The starting design is a nanobody that sits across several helices of its target, Death on curing protein, and reaches the adjoining loops.

Target sequence: MPAEAIIKFNRQQVALTEENYALLFPEKLDGAIMRPQNSFYYDGNSDVVSLSVNLMLSVASAHAFEQGNKRTGFVSGYAFLLSNGYDIRADLLDSAYLGQAFTDLIKRVRTASEFEAILKANVFAV

Starting design: QLQLVESGGGLVQAGGSLRLSCTASGSYDFMGWFRQGPGKEREFVAVIDTDGGSTYYVDSVKGRFTISRDNAKNTLYLQMNSLKSEDTAVYYCAAIVVLFFRATKYWGKGTRVTVSS

Backbone model:
Amino acid sequence: MPAEAIIKFNRQQVALTEENYALLFPEKLDGAIMRPQNSFYYDGNSDVVSLSVNLMLSVASAHAFEQGNKRTGFVSGYAFLLSNGYDIRADLLDSAYLGQAFTDLIKRVRTASEFEAILKANVFAV
Amino acid sequence: QLQLVESGGGLVQAGGSLRLSCTASGSYDFMGWFRQGPGKEREFVAVIDTDGGSTYYVDSVKGRFTISRDNAKNTLYLQMNSLKSEDTAVYYCAAIVVLFFRATKYWGKGTRVTVSS
């Protein structure tokens, strides 16, 4: 996932809420992008859903942007799935359940494995 | 309410080409094309992200179809070449808007493509 795509997602998300756009820490964004790449190259992880969740969590937790870090993480992970030929069932994707599950993941009330299981049950190859 | 207006469908002979267009009335995070053939469920065709940098195609159309966009016109294109009878379908433009950890899909009304032998 290129950094410029993630930056655009952040700009869009903060514009919707009239929040200020700023990339405060470009190096933290670069680090967040490297985590799923390292999992792919060094751990042999080719599980697209697992890599997507890794990207979501990495971007959401890096705090590279002034505002909208969690929203940007979510959008980036979804973009990663689409770019790799997977989509999520519409009834999950447009639901309060998915948003709550992602929030619980960020708050560490839910594990990455539990969140991955939710996605895997609802993702399909396109 | 995001509105999508498709155009460019029609009747074409096998081996021919068509270009579909879809104009969006507002902002979105992703756009794509889906199609529904006679007696079949709606299936994915292609998707492109906001800046046109990432594209994905279903295997059956790779090498024949090209998705692209014109940001100035807020318009999505599908160039369909080397058309086959199995490409006959109603083609739907879709936009995906991500807001507050939801992604909502918006659909156009569709444009019919008929590929004759």

Every structure and reported effect is computed rather than measured. Numbering is sequential along each chain and follows no antibody scheme.

Binder F30 lies against target F9, V75, Y78, A79 and L82, while binder F44 and Y56 meet the target's last residue, V126. The binder's long loop, I96 to K105, covers target helix residues including Q13, R71 and F74, and forms salt bridges with target D87 and D94. Each variant is made from the best design so far, the incumbent, and compared with it.

The first variant, T50V, replaces a threonine that only grazes target F9 and Q12. Predicted binding is essentially unchanged, and the starting design remains the incumbent. The valine brushes Q12 alone, and binder R102 loses contact with target A96. Exchanging a hydroxyl for a methyl group seems to matter little with so marginal a contact.

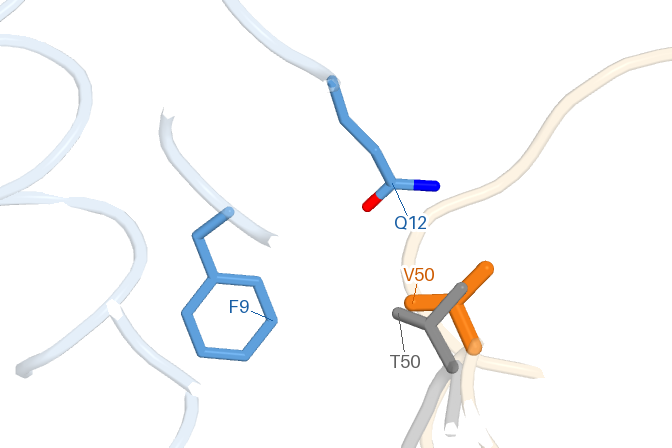
Binder substitution T50V, with the old side chain in gray, the new one in orange and target F9 and Q12 in blue. Throughout, dashed lines are the polar contacts of just the one model drawn; the text counts only contacts that most of the models share.

F101V replaces a ring that rests among target K70, R71, F74, G99 and F102. Next to the incumbent, this variant is predicted to bind worse. It cannot be placed reliably on the target, so its contacts are unknown. Valine is hydrophobic but probably too short to span the surface that phenylalanine covers.

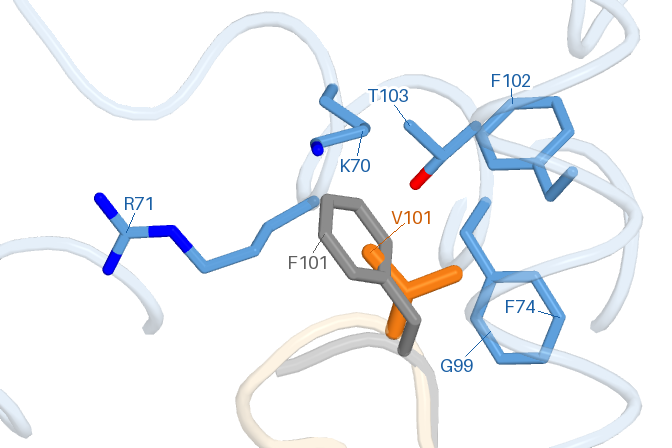
F101V with target K70, R71, F74, G99 and F102.

F30Y adds a hydroxyl to the ring lying against target F9, V75, Y78, A79 and L82. The substitution is predicted to leave the nanobody a far poorer binder. No dependable bound structure emerges, but a plausible cause is the cost of burying a polar group in a snug, largely nonpolar pocket.

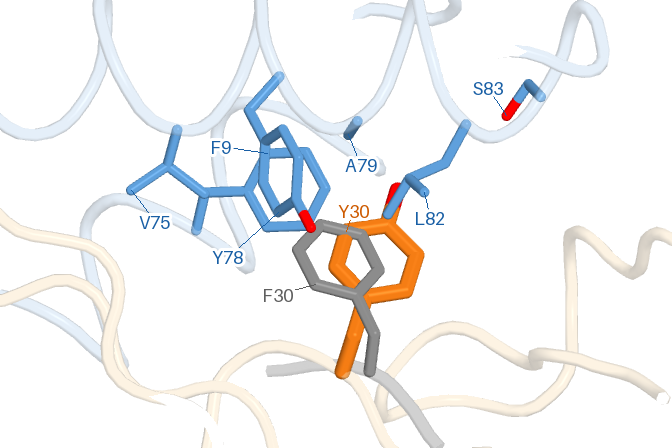
F30Y with target F9, V75, Y78, A79 and L82.

Y56E puts glutamate in place of a tyrosine that covers target N84, G85 and V126. Versus the incumbent, this variant is expected to be the weaker binder. Its position on the target is uncertain. A flexible, charged side chain is probably a poor replacement for a broad ring on this patch.

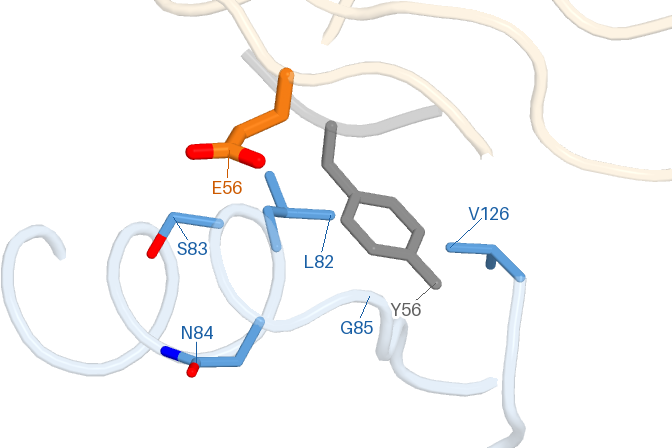
Y56E with target N84, G85 and V126.

Y28S removes a ring that makes only glancing contact with target Q12. The substitution is estimated to boost binding, and the variant becomes the incumbent. The serine has no consistent target contact, but binder D29 gains a hydrogen bond to target Q13, and binder T50 settles against Q12. Removing the bulky ring may let nearby residues approach this helix.

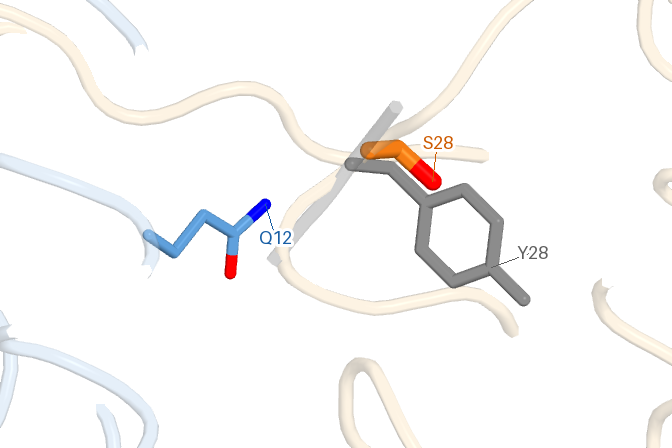
Y28S with target Q12.

D29Q replaces the aspartate that now hydrogen-bonds to target Q13. The variant is predicted to bind better than the incumbent and is carried forward. The glutamine lightly touches target Q12, Q13 and L16 without that bond, and binder T50 loses its packing and a hydrogen bond with Q12. These contacts do not explain the gain, though a neutral amide may be easier to shield from water than a carboxylate.

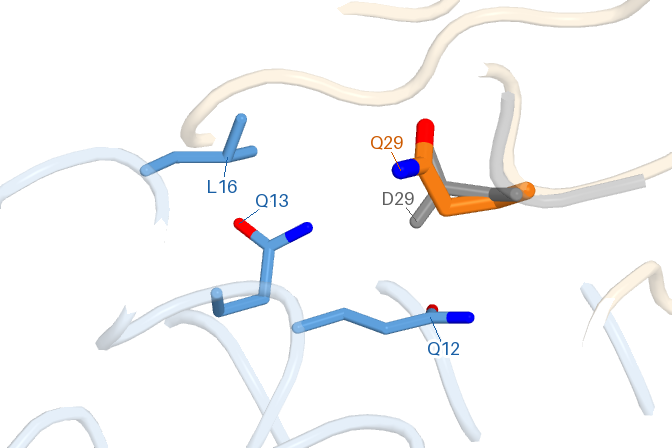
D29Q with target Q12, Q13 and L16.

A103M lengthens a residue that touches target L93 and shares a backbone hydrogen bond with it. The predicted result is a poorer binder, so alanine stays. Methionine keeps both interactions and reaches target F74 and Y78. Binder T50 regains its contacts with target Q12, but binder V98 loses F74. The larger side chain may crowd the binder's long loop.

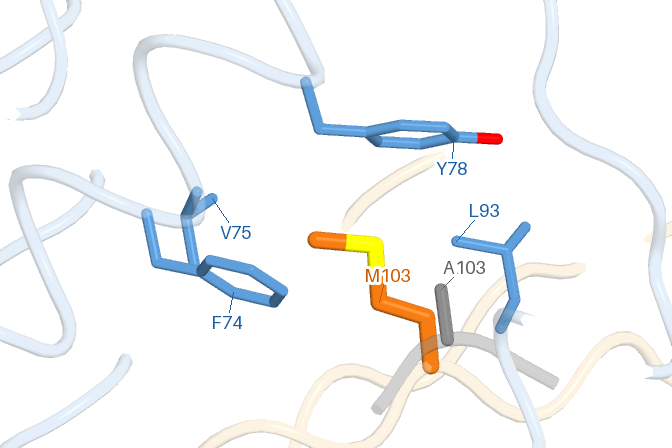
A103M with target F74, Y78 and L93.

T50V is next made in the Y28S + D29Q background, where the threonine just brushes target Q12. This variant is expected to be the stronger binder and becomes the incumbent. Both V50 and binder Q29 now pack against Q12. Since the same substitution was neutral earlier, its benefit appears to depend on one or both changes at positions 28 and 29.

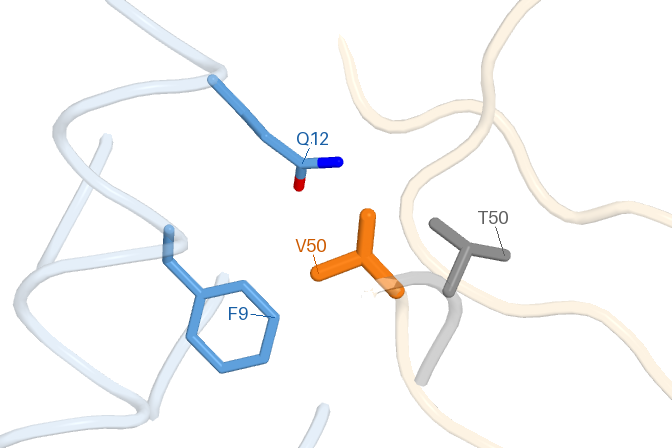
T50V in the Y28S + D29Q background, with target F9 and Q12.

R102F replaces an arginine that forms a salt bridge with target D94 and lies along S95 and A96. Estimated binding hardly changes, and arginine is retained. The ring rests on all three residues. Binder T104 loses its hydrogen bond to D94, while binder V98 and A103 gain contact with target Y78. The added packing may offset the lost polar interactions.

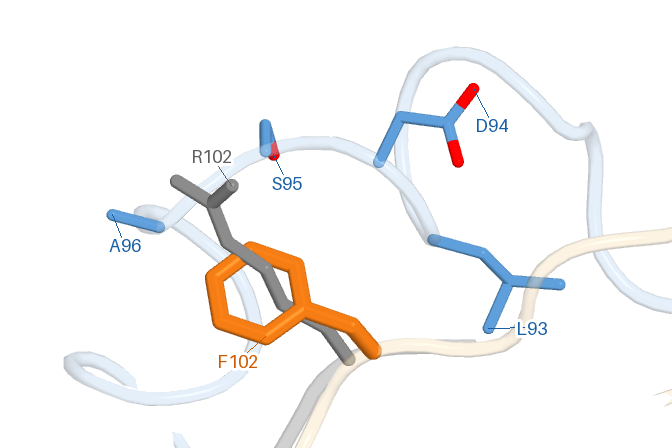
R102F with target D94, S95 and A96.

Q29Y introduces a ring where glutamine sits against target Q12 and V75. Next to the incumbent, the variant is predicted to bind far worse. The tyrosine hydrogen-bonds to target Q12 and Q13 and reaches L16, but binder F30, D49 and Y56 lose contact with target V75, F9 and S83, respectively. Accommodating the ring may shift the binder away from more valuable contacts.

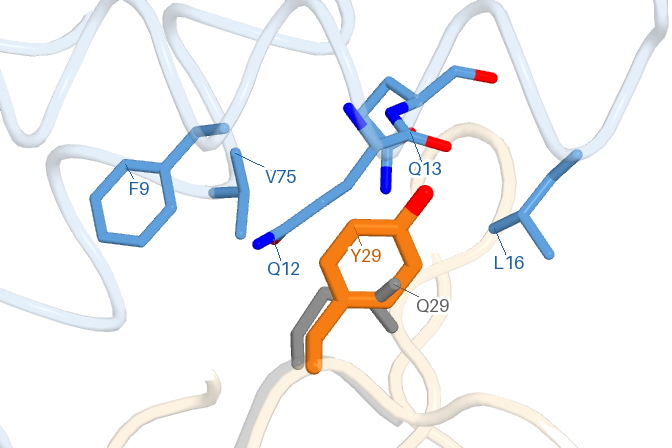
Q29Y with target Q12, Q13, L16 and V75.

A103L places a branched side chain at the alanine whose backbone pairs with target L93. The substitution is predicted to make a much poorer binder. Leucine touches target F74, Y78 and L93, but the backbone hydrogen bond disappears, and binder Q29, D49 and D51 each lose a target contact. Together with A103M, this suggests that bulk here disturbs how the binder sits.

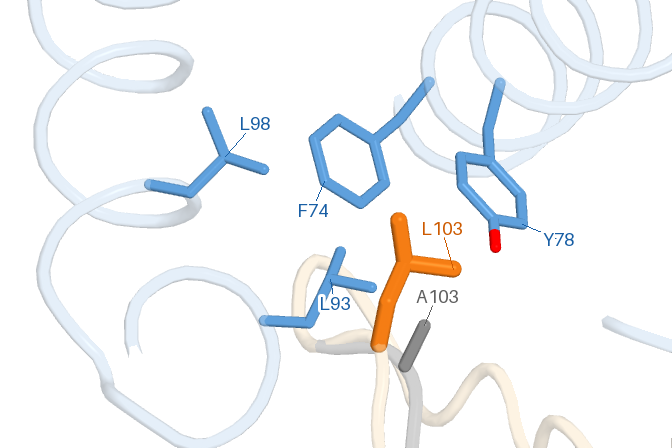
A103L with target F74, Y78 and L93.

D49A trims an aspartate that presses against target F9. Versus the incumbent, this variant is expected to be by far the stronger binder, and it is carried forward. Alanine scarcely reaches F9, and binder D51 moves from target K8 to A5. The likely benefit is the removal of a charge from beside a hydrophobic ring, where it would be poorly hydrated.

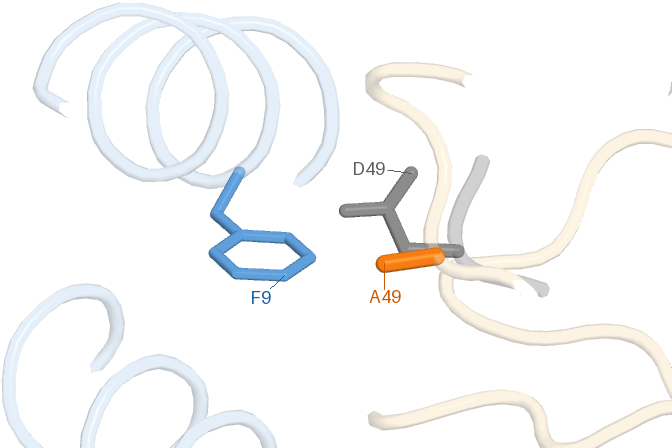
D49A with target F9.

F101N puts a small amide in place of the ring among target K70, R71, F74, G99 and F102. It is estimated to diminish binding greatly. Asparagine retains only F74 and F102, and binder F100 loses target T17, although binder A103 gains a backbone hydrogen bond to target D94. As with F101V, the site appears to need a large nonpolar surface.

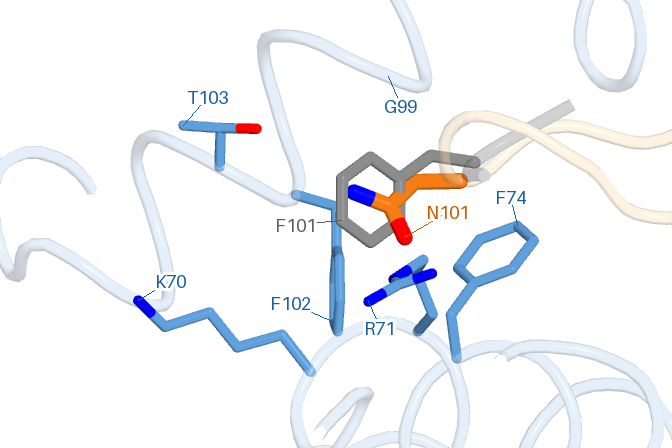
F101N with target K70, R71, F74, G99 and F102.

I96T replaces an isoleucine resting on target Y78 with a smaller, more polar residue. The variant is predicted to bind about as well as the incumbent, which stays. Threonine makes only faint contact with Y78, suggesting that packing from this position contributes little.

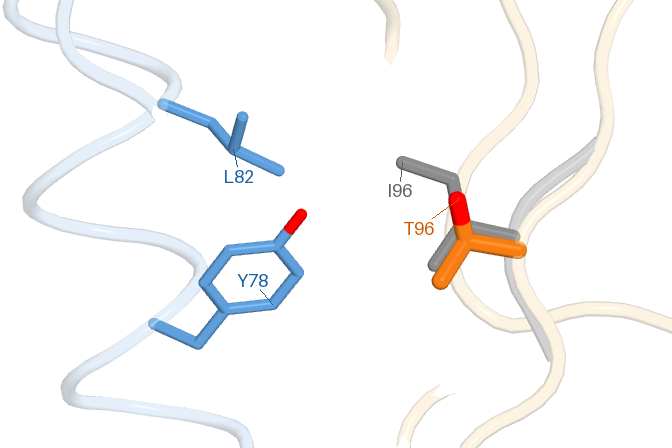
I96T with target Y78 and L82.

R102Y exchanges the arginine that pairs with target D94 and touches S95 for tyrosine. Predicted binding is left about the same, so the substitution is not kept. The ring lies along target D94, S95 and A96, and binder V98 gains contact with target Y78. As with R102F, aromatic packing seems able to stand in for the salt bridge.

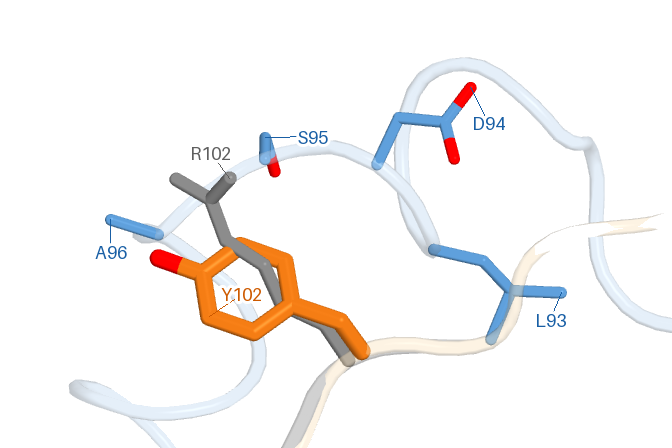
R102Y with target D94, S95 and A96.

The best design overall is Y28S + D29Q + D49A + T50V. It is predicted to bind far better than the starting design, and its interface is modelled with confidence.

Final design: QLQLVESGGGLVQAGGSLRLSCTASGSSQFMGWFRQGPGKEREFVAVIAVDGGSTYYVDSVKGRFTISRDNAKNTLYLQMNSLKSEDTAVYYCAAIVVLFFRATKYWGKGTRVTVSS

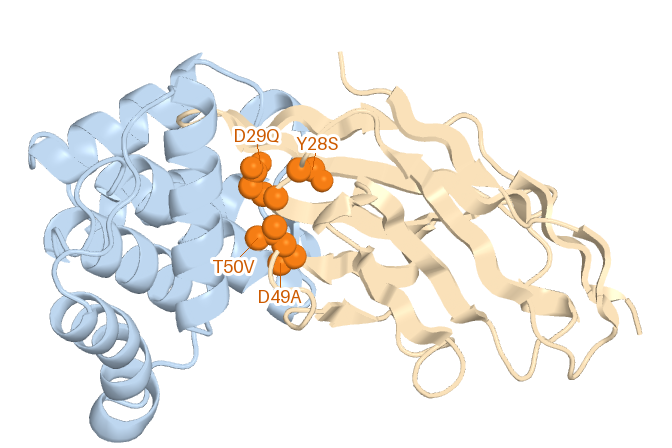
The final complex, with the target in pale blue, the binder in pale orange and the side chains of Y28S + D29Q + D49A + T50V as orange spheres.

Against this target, the predictions favor a binder anchored by aromatic side chains: F30 in the pocket around target V75 and Y78, F101 beside target F74 and F102, and Y56 over target N84, G85 and V126. They also favor a small residue at binder position 103, with its backbone bonded to target L93.

Facing the target helix that carries F9 and Q12, the preferred binder residues are uncharged and modest in size: serine at 28, glutamine at 29, alanine at 49 and, with the first two in place, valine at 50. In the final model, S28 and Q29 both hydrogen-bond to target Q12. Binder position 102 tolerates arginine, phenylalanine or tyrosine, and position 96 accepts isoleucine or threonine.

On the binder, the predictions argue against an added hydroxyl at 30, a smaller side chain at 101, tyrosine at 28 or 29, bulk at 103, and acidic residues at 29, 49 or 56. Extra contacts from a larger side chain offer no predicted benefit here when they displace those of other residues.